# Swapping residues in a minibinder for a NO VEIN domain protein

The target is a NO VEIN domain-containing protein from Actinomycetes.

Target sequence: MFNDRRRTAEQRAMSVATAYEKERGAYVQDVSAGNDPRLREALERCGCARPSVASADIVSSLDHEIRIIEVKGRGSSGPITVIEREHETFSAAGPASWLYVVWNTTQPGPYRLITVQDPQHLPWVQTQPAEREPGMPRGSRHEAKFECQPQHIQHLGVEADLTGLTLPSKTTTR

Starting binder sequence: MKVFLTPEQVKELREFLDKNAKKPGEVKKEDEEKYADVTVYANNRAFIYPIPKEKLKAYMKEKFGIEVEGNVIVREV

Predicted structure:
């Protein structure tokens, strides 16, 4: 299943978040591939070892602070959607958990980055239950989904200064 | 192990850790067994201080009268 526009936007968002953390001076680990042991290790070091299935995109460390970061890329507007394992990871990591929203990722820039610490406190609204849908085979489950409207991200988050960062600006043809 | 300290005690502990602990990524693999993590929750943030087990044990006993073993999670009261 191939979607060039979605994959490109996700890659841009990840690149922006990574560049921002590196400019902050952090050591950055990409843990977005599922079951990364470094994510589990980070959660344990923070005293947060509770979720059976943890999910995050970046574990970064600067001095003594660890951030467990979920990265979301969006075009110009629209709600931020997370799945159940991401939402549970927010709760498990508490103050160490971060949501980075990168706007305008459907274009090669200019990007905006808003960072939210401890995103479990955002007004998430469940939009898909975890329960089996009517008519589904026994044992089938849909993972719950949660949405947060962009005005809450803008109100409760902190806009990052991306001035001077080397960011992905366009898809290369070479 | 959880340890509860007053804000003043946490400040003193962090000064000790700032002088004696390494950053989370700086402990070499060959030395990992000699280190424990002290995780300090202060001002709604989590800070991790890898420190030699013997230094931590001595300091906690001398300063706070607390016997610790291995990793320590510190919270303010």
């Amino acid at each position: 299943m191939f979607n060039d526009r979605r994959r490109t936007a996700e890659q841009r968002a990840m690149s922006v978040a990574t560049a921002y953390e590196k400019e902050r001076g952090a050591y950055v680990q990409d843990v977005s591939a599922g079951n990364d042991p470094r994510l589990r290790e980070a959660l344990e070091r923070c005293g947060c070892a509770r979720p059976s299935v943890a999910s995050a995109d970046i574990v970064s460390s600067l001095d003594h602070e660890i951030r467990i970061i979920e990265v979301k890329g969006r075009g110009s507007s629209g709600p931020i959607t997370v799945i159940e394992r991401e939402h549970e990871t927010f709760s498990a990591a508490g103050p160490a958990s971060w949501l980075y929203v990168v706007w305008n990722t459907t274009q090669p820039g200019p990007y905006r980055l808003i960072t939210v610490q401890d995103p479990q406190h955002l007004p998430w609204v469940q939009t898909q239950p975890a329960e089996r849908e009517p008519g589904m085979p026994r044992g089938s489950r849909h993972e719950a989904k949660f949405e947060c409207q962009p005005q809450h991200i803008q109100h409760l988050g902190v806009e990052a200064d991306l001035t001077g960062l080397t960011l992905p600006s366009k898809t290369t043809t070479r | 192990m959880k340890v509860f300290l007053t804000p003043e005690q946490v400040k003193e502990l962090r000064e000790f850790l700032d002088k004696n602990a390494k950053k989370p990524g700086e402990v070499k693999k060959e030395d990992e067994e000699k280190y424990a993590d002290v995780t300090v929750y202060a001002n709604n943030r989590a800070f991790i201080y890898p420190i030699p087990k013997e230094k931590l044990k001595a300091y906690m006993k001398e300063k706070f009268g607390i016997e610790v073993e291995g990793n320590v999670i510190v919270r303010e009261v």

All structures here are computer models, and all binding effects are predicted from them rather than measured.

## 1. Position 37

Problem: What happens when the binder changes from D to M at position 37, in its second strand?

Solution: The swap is predicted to be tolerated, with no clear gain, so the parent sequence (the best design so far) stays. D37 forms a salt bridge with target R45, whereas methionine rests against that arginine. Packing may roughly compensate for the lost charge pair.

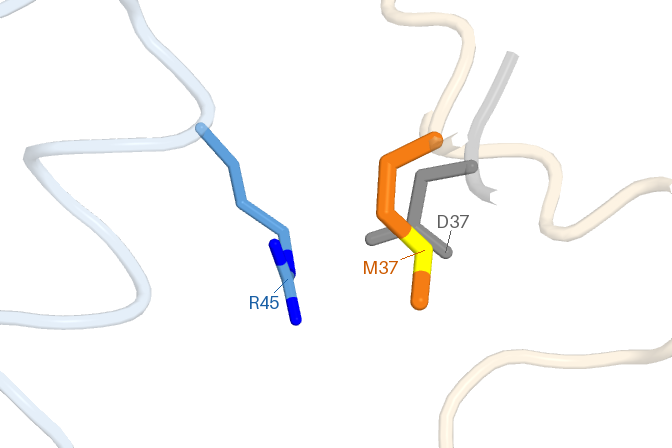
D to M at position 37 beside target R45, with the old side chain gray, the new one orange and the target blue. Here and below, any dashes link polar atoms that lie close in one sampled model; the text follows the consensus of the predictions, so the two can differ.

## 2. Position 48

Problem: How does I to M at position 48, in the third strand, fare?

Solution: Computed binding goes up, and this variant becomes the parent sequence. Both residues touch target R45 and I66 and hydrogen-bond through their backbone to target H64. Flexible, unbranched methionine may fit the site more comfortably, although binder K23 stops packing against target D63.

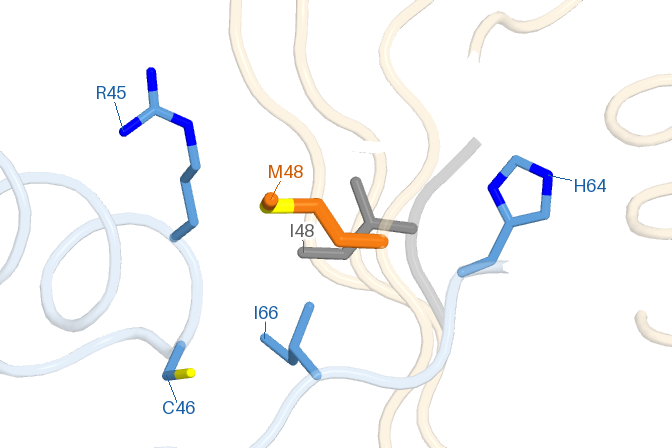
I to M at position 48, with target R45, C46, H64 and I66.

## 3. Positions 22 and 73

Problem: What about K to I at position 22 together with I to V at position 73?

Solution: The pair is predicted to be harmful and is dropped. Loop residue 22 only grazes target H64 either way. In the fourth strand, I73 brushes target residues 44 to 47, while valine settles against target C46. These contacts do not explain the loss.

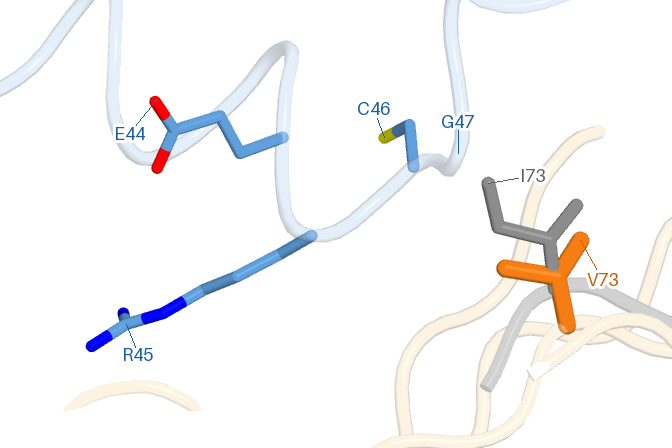
I to V at position 73, with target E44, R45, C46 and G47.

## 4. Position 18

Problem: Does reversing a charge in the first helix, D to K at position 18, matter?

Solution: Computed binding is about level, so the parent sequence stands. Aspartate skims target H64 and lysine makes no lasting contact, suggesting that this charge is too peripheral to count.

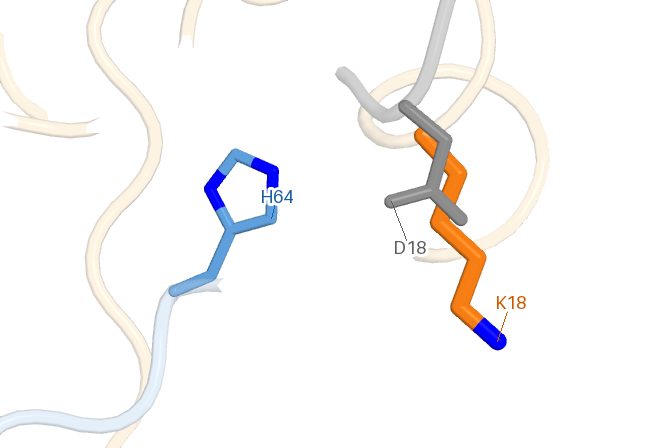
D to K at position 18, with target H64.

## 5. Position 41

Problem: What does Y to F at position 41, in the second strand, do?

Solution: It brings a large predicted gain and joins the parent sequence. Tyrosine lies against target P95 and hydrogen-bonds to the backbone of target C46. Phenylalanine packs against both, and binder N71 gains contact with target R45. This nonpolar patch probably suits a plain ring, since burying a hydroxyl can cost more than its hydrogen bond repays.

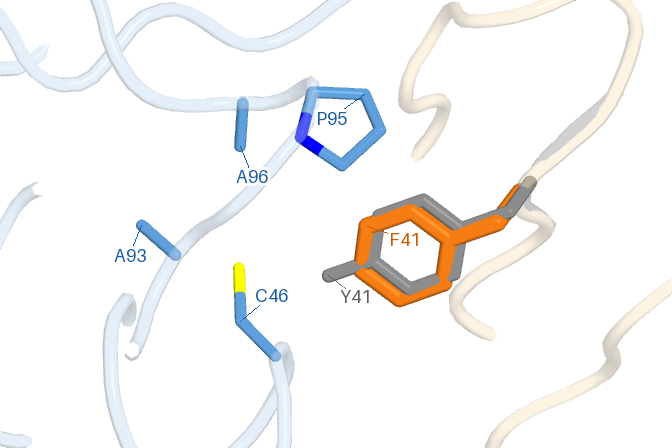
Y to F at position 41, with target C46, A93, P95 and A96.

## 6. Position 46, glycine

Problem: What follows from A to G at position 46, in the third strand?

Solution: Computed binding goes down sharply, and alanine stays. A46 shares a backbone hydrogen bond with target I66 and touches target A96, but the glycine variant cannot be placed reliably. Removing the methyl group may both cost packing and loosen the strand.

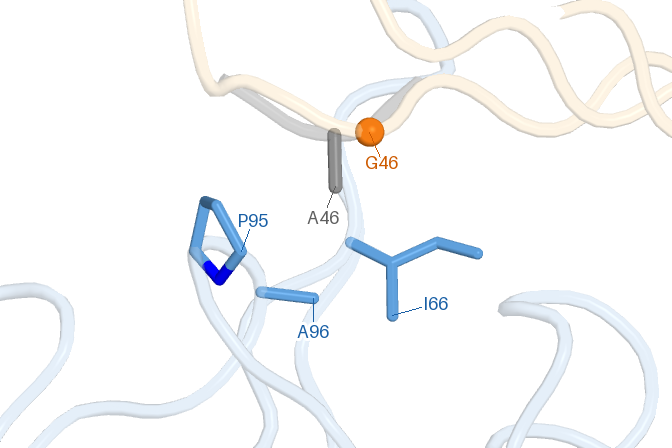
A to G at position 46, with target I66, P95 and A96.

## 7. Position 46, tyrosine

Problem: How about a larger residue, A to Y at position 46?

Solution: This variant is predicted to bind more weakly and is set aside. Tyrosine keeps alanine's contacts and adds target C46 and P95, but binder F41 loses target C46. Binder R45 gains packing with target E65 and W98 while nearing the like-charged target R67. The extra bulk seems to disturb its neighbors.

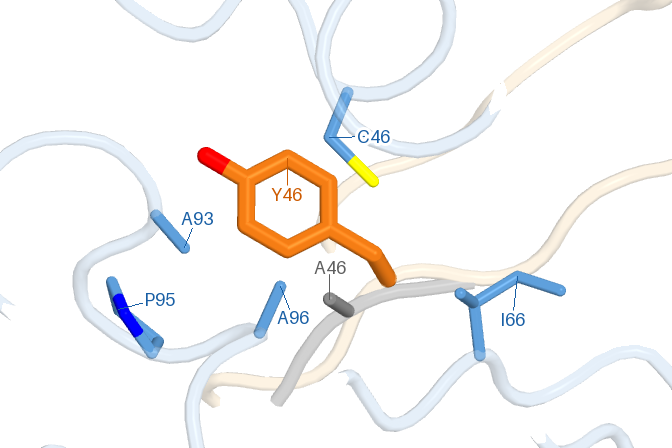
A to Y at position 46, with target C46, I66, A93, P95 and A96.

## 8. Position 41, alanine

Problem: What is the effect of F to A at position 41?

Solution: The swap is predicted to be very damaging, so F41 remains. Without the ring that covers target C46 and P95, no dependable bound arrangement emerges. A methyl group is probably too short to span this patch.

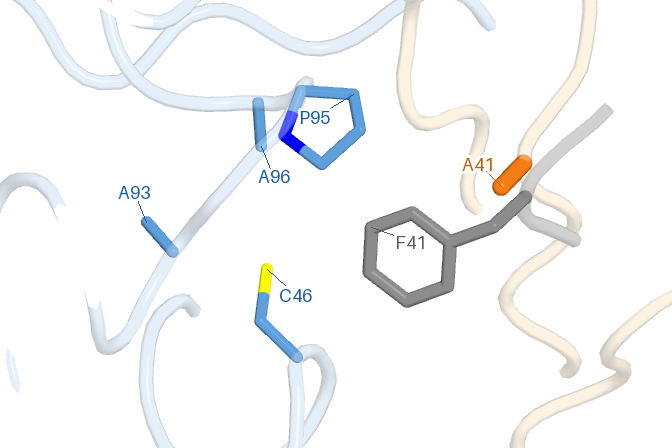
F to A at position 41, overlaid on the parent's pose, with target C46, A93, P95 and A96.

## 9. Positions 25 and 41

Problem: How does G to A at position 25 combine with F to L at position 41?

Solution: The predicted loss is large, and neither swap is kept. Loop residue 25 has no stable target contact in either form. Leucine retains target P95 but loses target C46, and other contacts shift, with binder T39 and N71 no longer packing against target R45. Leucine may be a poor substitute for a flat ring, though its effect is not isolated.

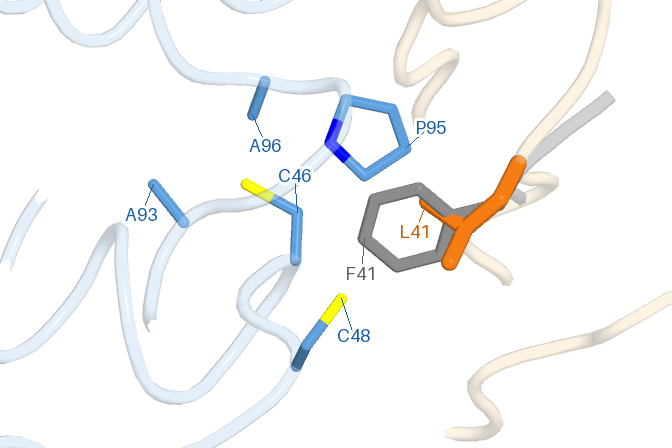
F to L at position 41, with target C46, C48, A93, P95 and A96.

## 10. Position 44, valine

Problem: What happens with N to V at position 44, in the loop before the third strand?

Solution: The variant is predicted to bind far more weakly and is discarded. Both residues hydrogen-bond through their backbone to target Q117, so the contacts offer no explanation. Valine is nonpolar and branches near the backbone, and either trait might suit this loop poorly.

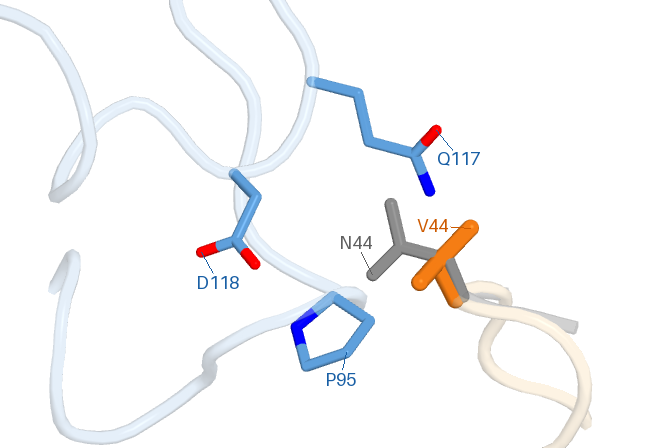
N to V at position 44, with target P95, Q117 and D118.

## 11. Positions 47 and 49

Problem: What comes of F to M at position 47 plus Y to L at position 49?

Solution: Computed binding falls steeply, leaving the parent sequence in place. On the third strand, F47 lies against target H64 and E65, and Y49 against target H64. The variant's placement is uncertain. Rings may cover the histidine better than aliphatic chains, but the two swaps cannot be separated.

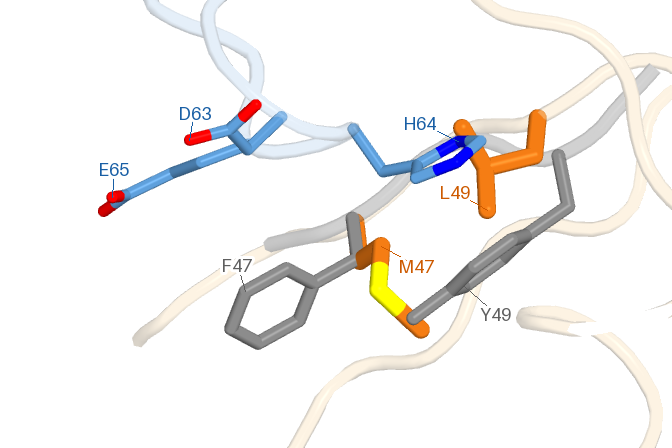
F to M at position 47 and Y to L at position 49, overlaid on the parent's pose, with target D63, H64 and E65.

## 12. Positions 41 and 43

Problem: How do F to S at position 41 and N to P at position 43 fare together?

Solution: They are predicted to be very harmful and are not adopted. The model finds no convincing way to seat this variant. Small, polar serine probably cannot replace the ring on target C46 and P95. N43 has no regular target contact, but proline could also distort its loop.

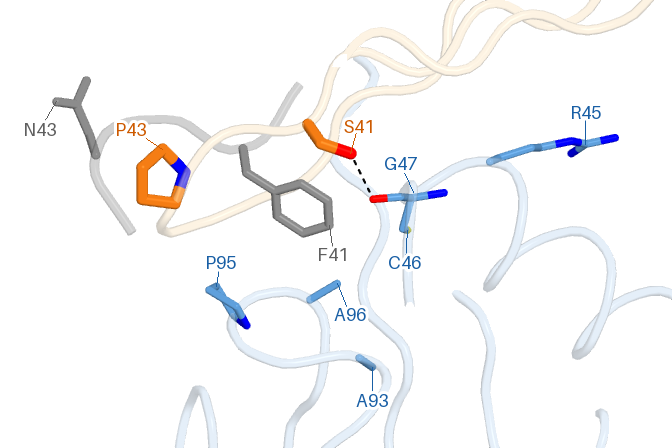
F to S at position 41 and N to P at position 43, with target R45, C46, G47, A93, P95 and A96.

## 13. Position 49

Problem: What does Y to T at position 49 do?

Solution: This single swap causes a large predicted loss, so tyrosine stays. Y49 leans on target H64, while the threonine variant has no trustworthy docked position. Threonine generally suits strands, which points to the missing ring as the likely cause.

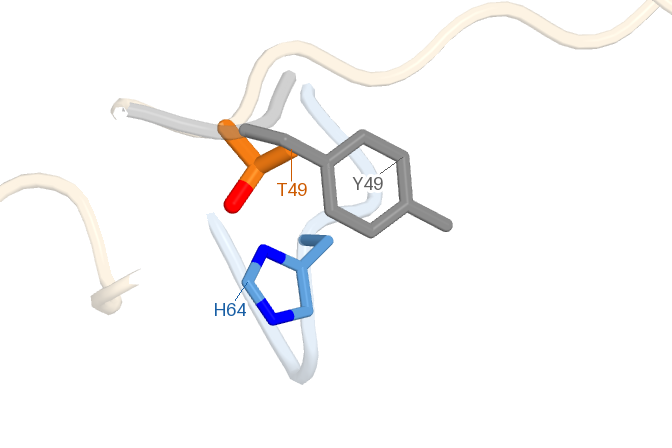
Y to T at position 49, overlaid on the parent's pose, with target H64.

## 14. Positions 45 and 47

Problem: What if the binder takes R to F at position 45 and F to V at position 47?

Solution: The combination is predicted to be strongly damaging and is rejected. It removes binder R45's salt bridge to target E65 and the ring over target H64 and E65, leaving the binding mode unresolved. Either loss could be responsible.

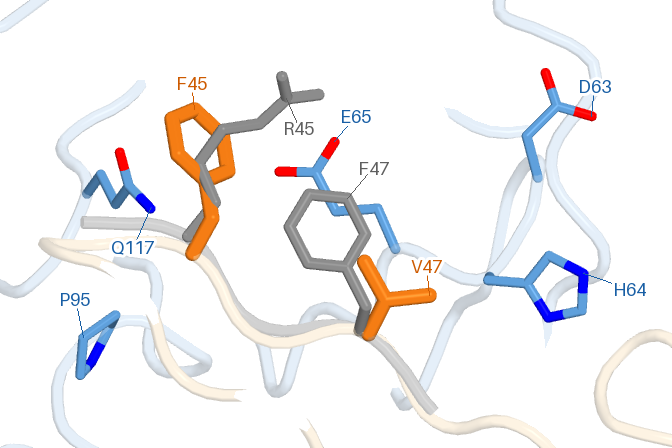
R to F at position 45 and F to V at position 47, overlaid on the parent's pose, with target D63, H64, E65, P95 and Q117.

## 15. Positions 2 and 25

Problem: What results from K to E at position 2 with G to F at position 25?

Solution: The variant is predicted to bind more tightly, and both swaps enter the parent sequence. Residue 2, in the first strand, has no lasting target contact either way. Neither does G25, but phenylalanine reaches target Y27, V59, S61 and I66. Binder P24 also gains target I66, while binder K23 loses its salt bridge to target D63. Covering this largely nonpolar patch plausibly explains the gain, though neither swap is tested alone.

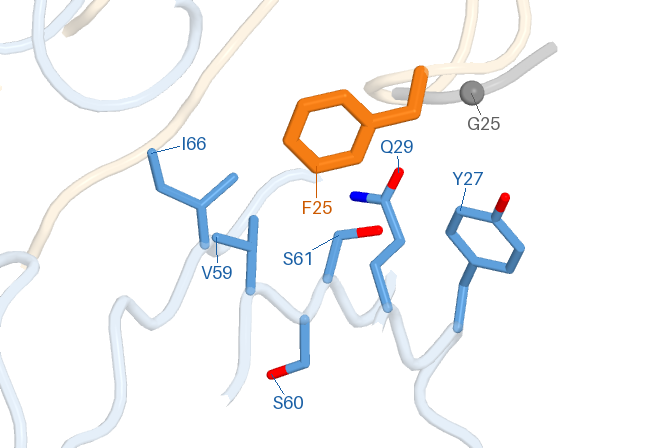
G to F at position 25, with target Y27, Q29, V59, S60, S61 and I66.

## 16. Position 44, glutamine

Problem: How does N to Q at position 44 compare?

Solution: It is predicted to be harmless but no clear improvement, so N44 stays. The backbone hydrogen bond to target Q117 persists. Unlike valine, glutamine keeps a polar amide and has no branch near the backbone, which may be why the loop accepts it.

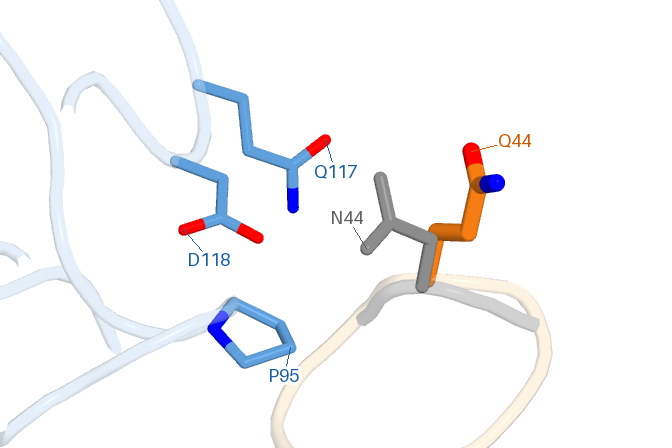
N to Q at position 44, with target P95, Q117 and D118.

## What this target wants

The best design is variant 15, predicted to bind far more tightly than the start. It carries four new residues: E2, F25, F41 and M48.

Final binder sequence: MEVFLTPEQVKELREFLDKNAKKPFEVKKEDEEKYADVTVFANNRAFMYPIPKEKLKAYMKEKFGIEVEGNVIVREV

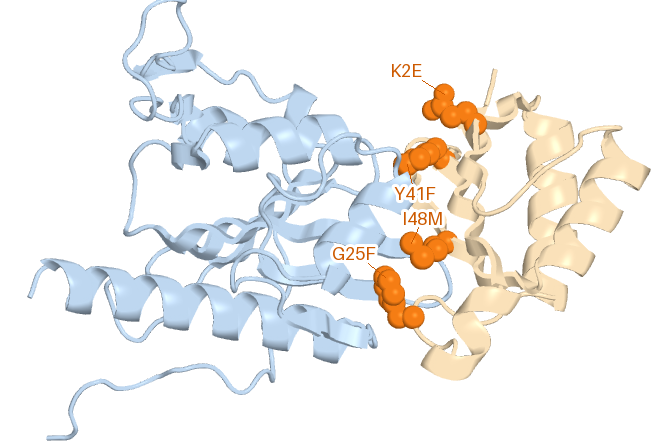
The final complex, with the target pale blue, the binder pale orange and side chains that differ from the start as orange spheres.

The predictions favor a binder strand that pairs with the backbone of target H64 and I66, with a small alanine at position 46 and methionine at 48. They also favor phenylalanine at 41 against target C46 and P95, and tyrosine at 49 against target H64. Paired swaps give less direct support for F47 over target H64 and E65, binder R45 opposite target E65, and F25 on the patch around target Y27 and V59. Position 44 accepts either amide side chain, and position 37 can meet target R45 through charge or packing.

The models argue against glycine or bulky tyrosine at binder position 46, valine at 44, and trading the rings at 41, 47 and 49 for smaller side chains.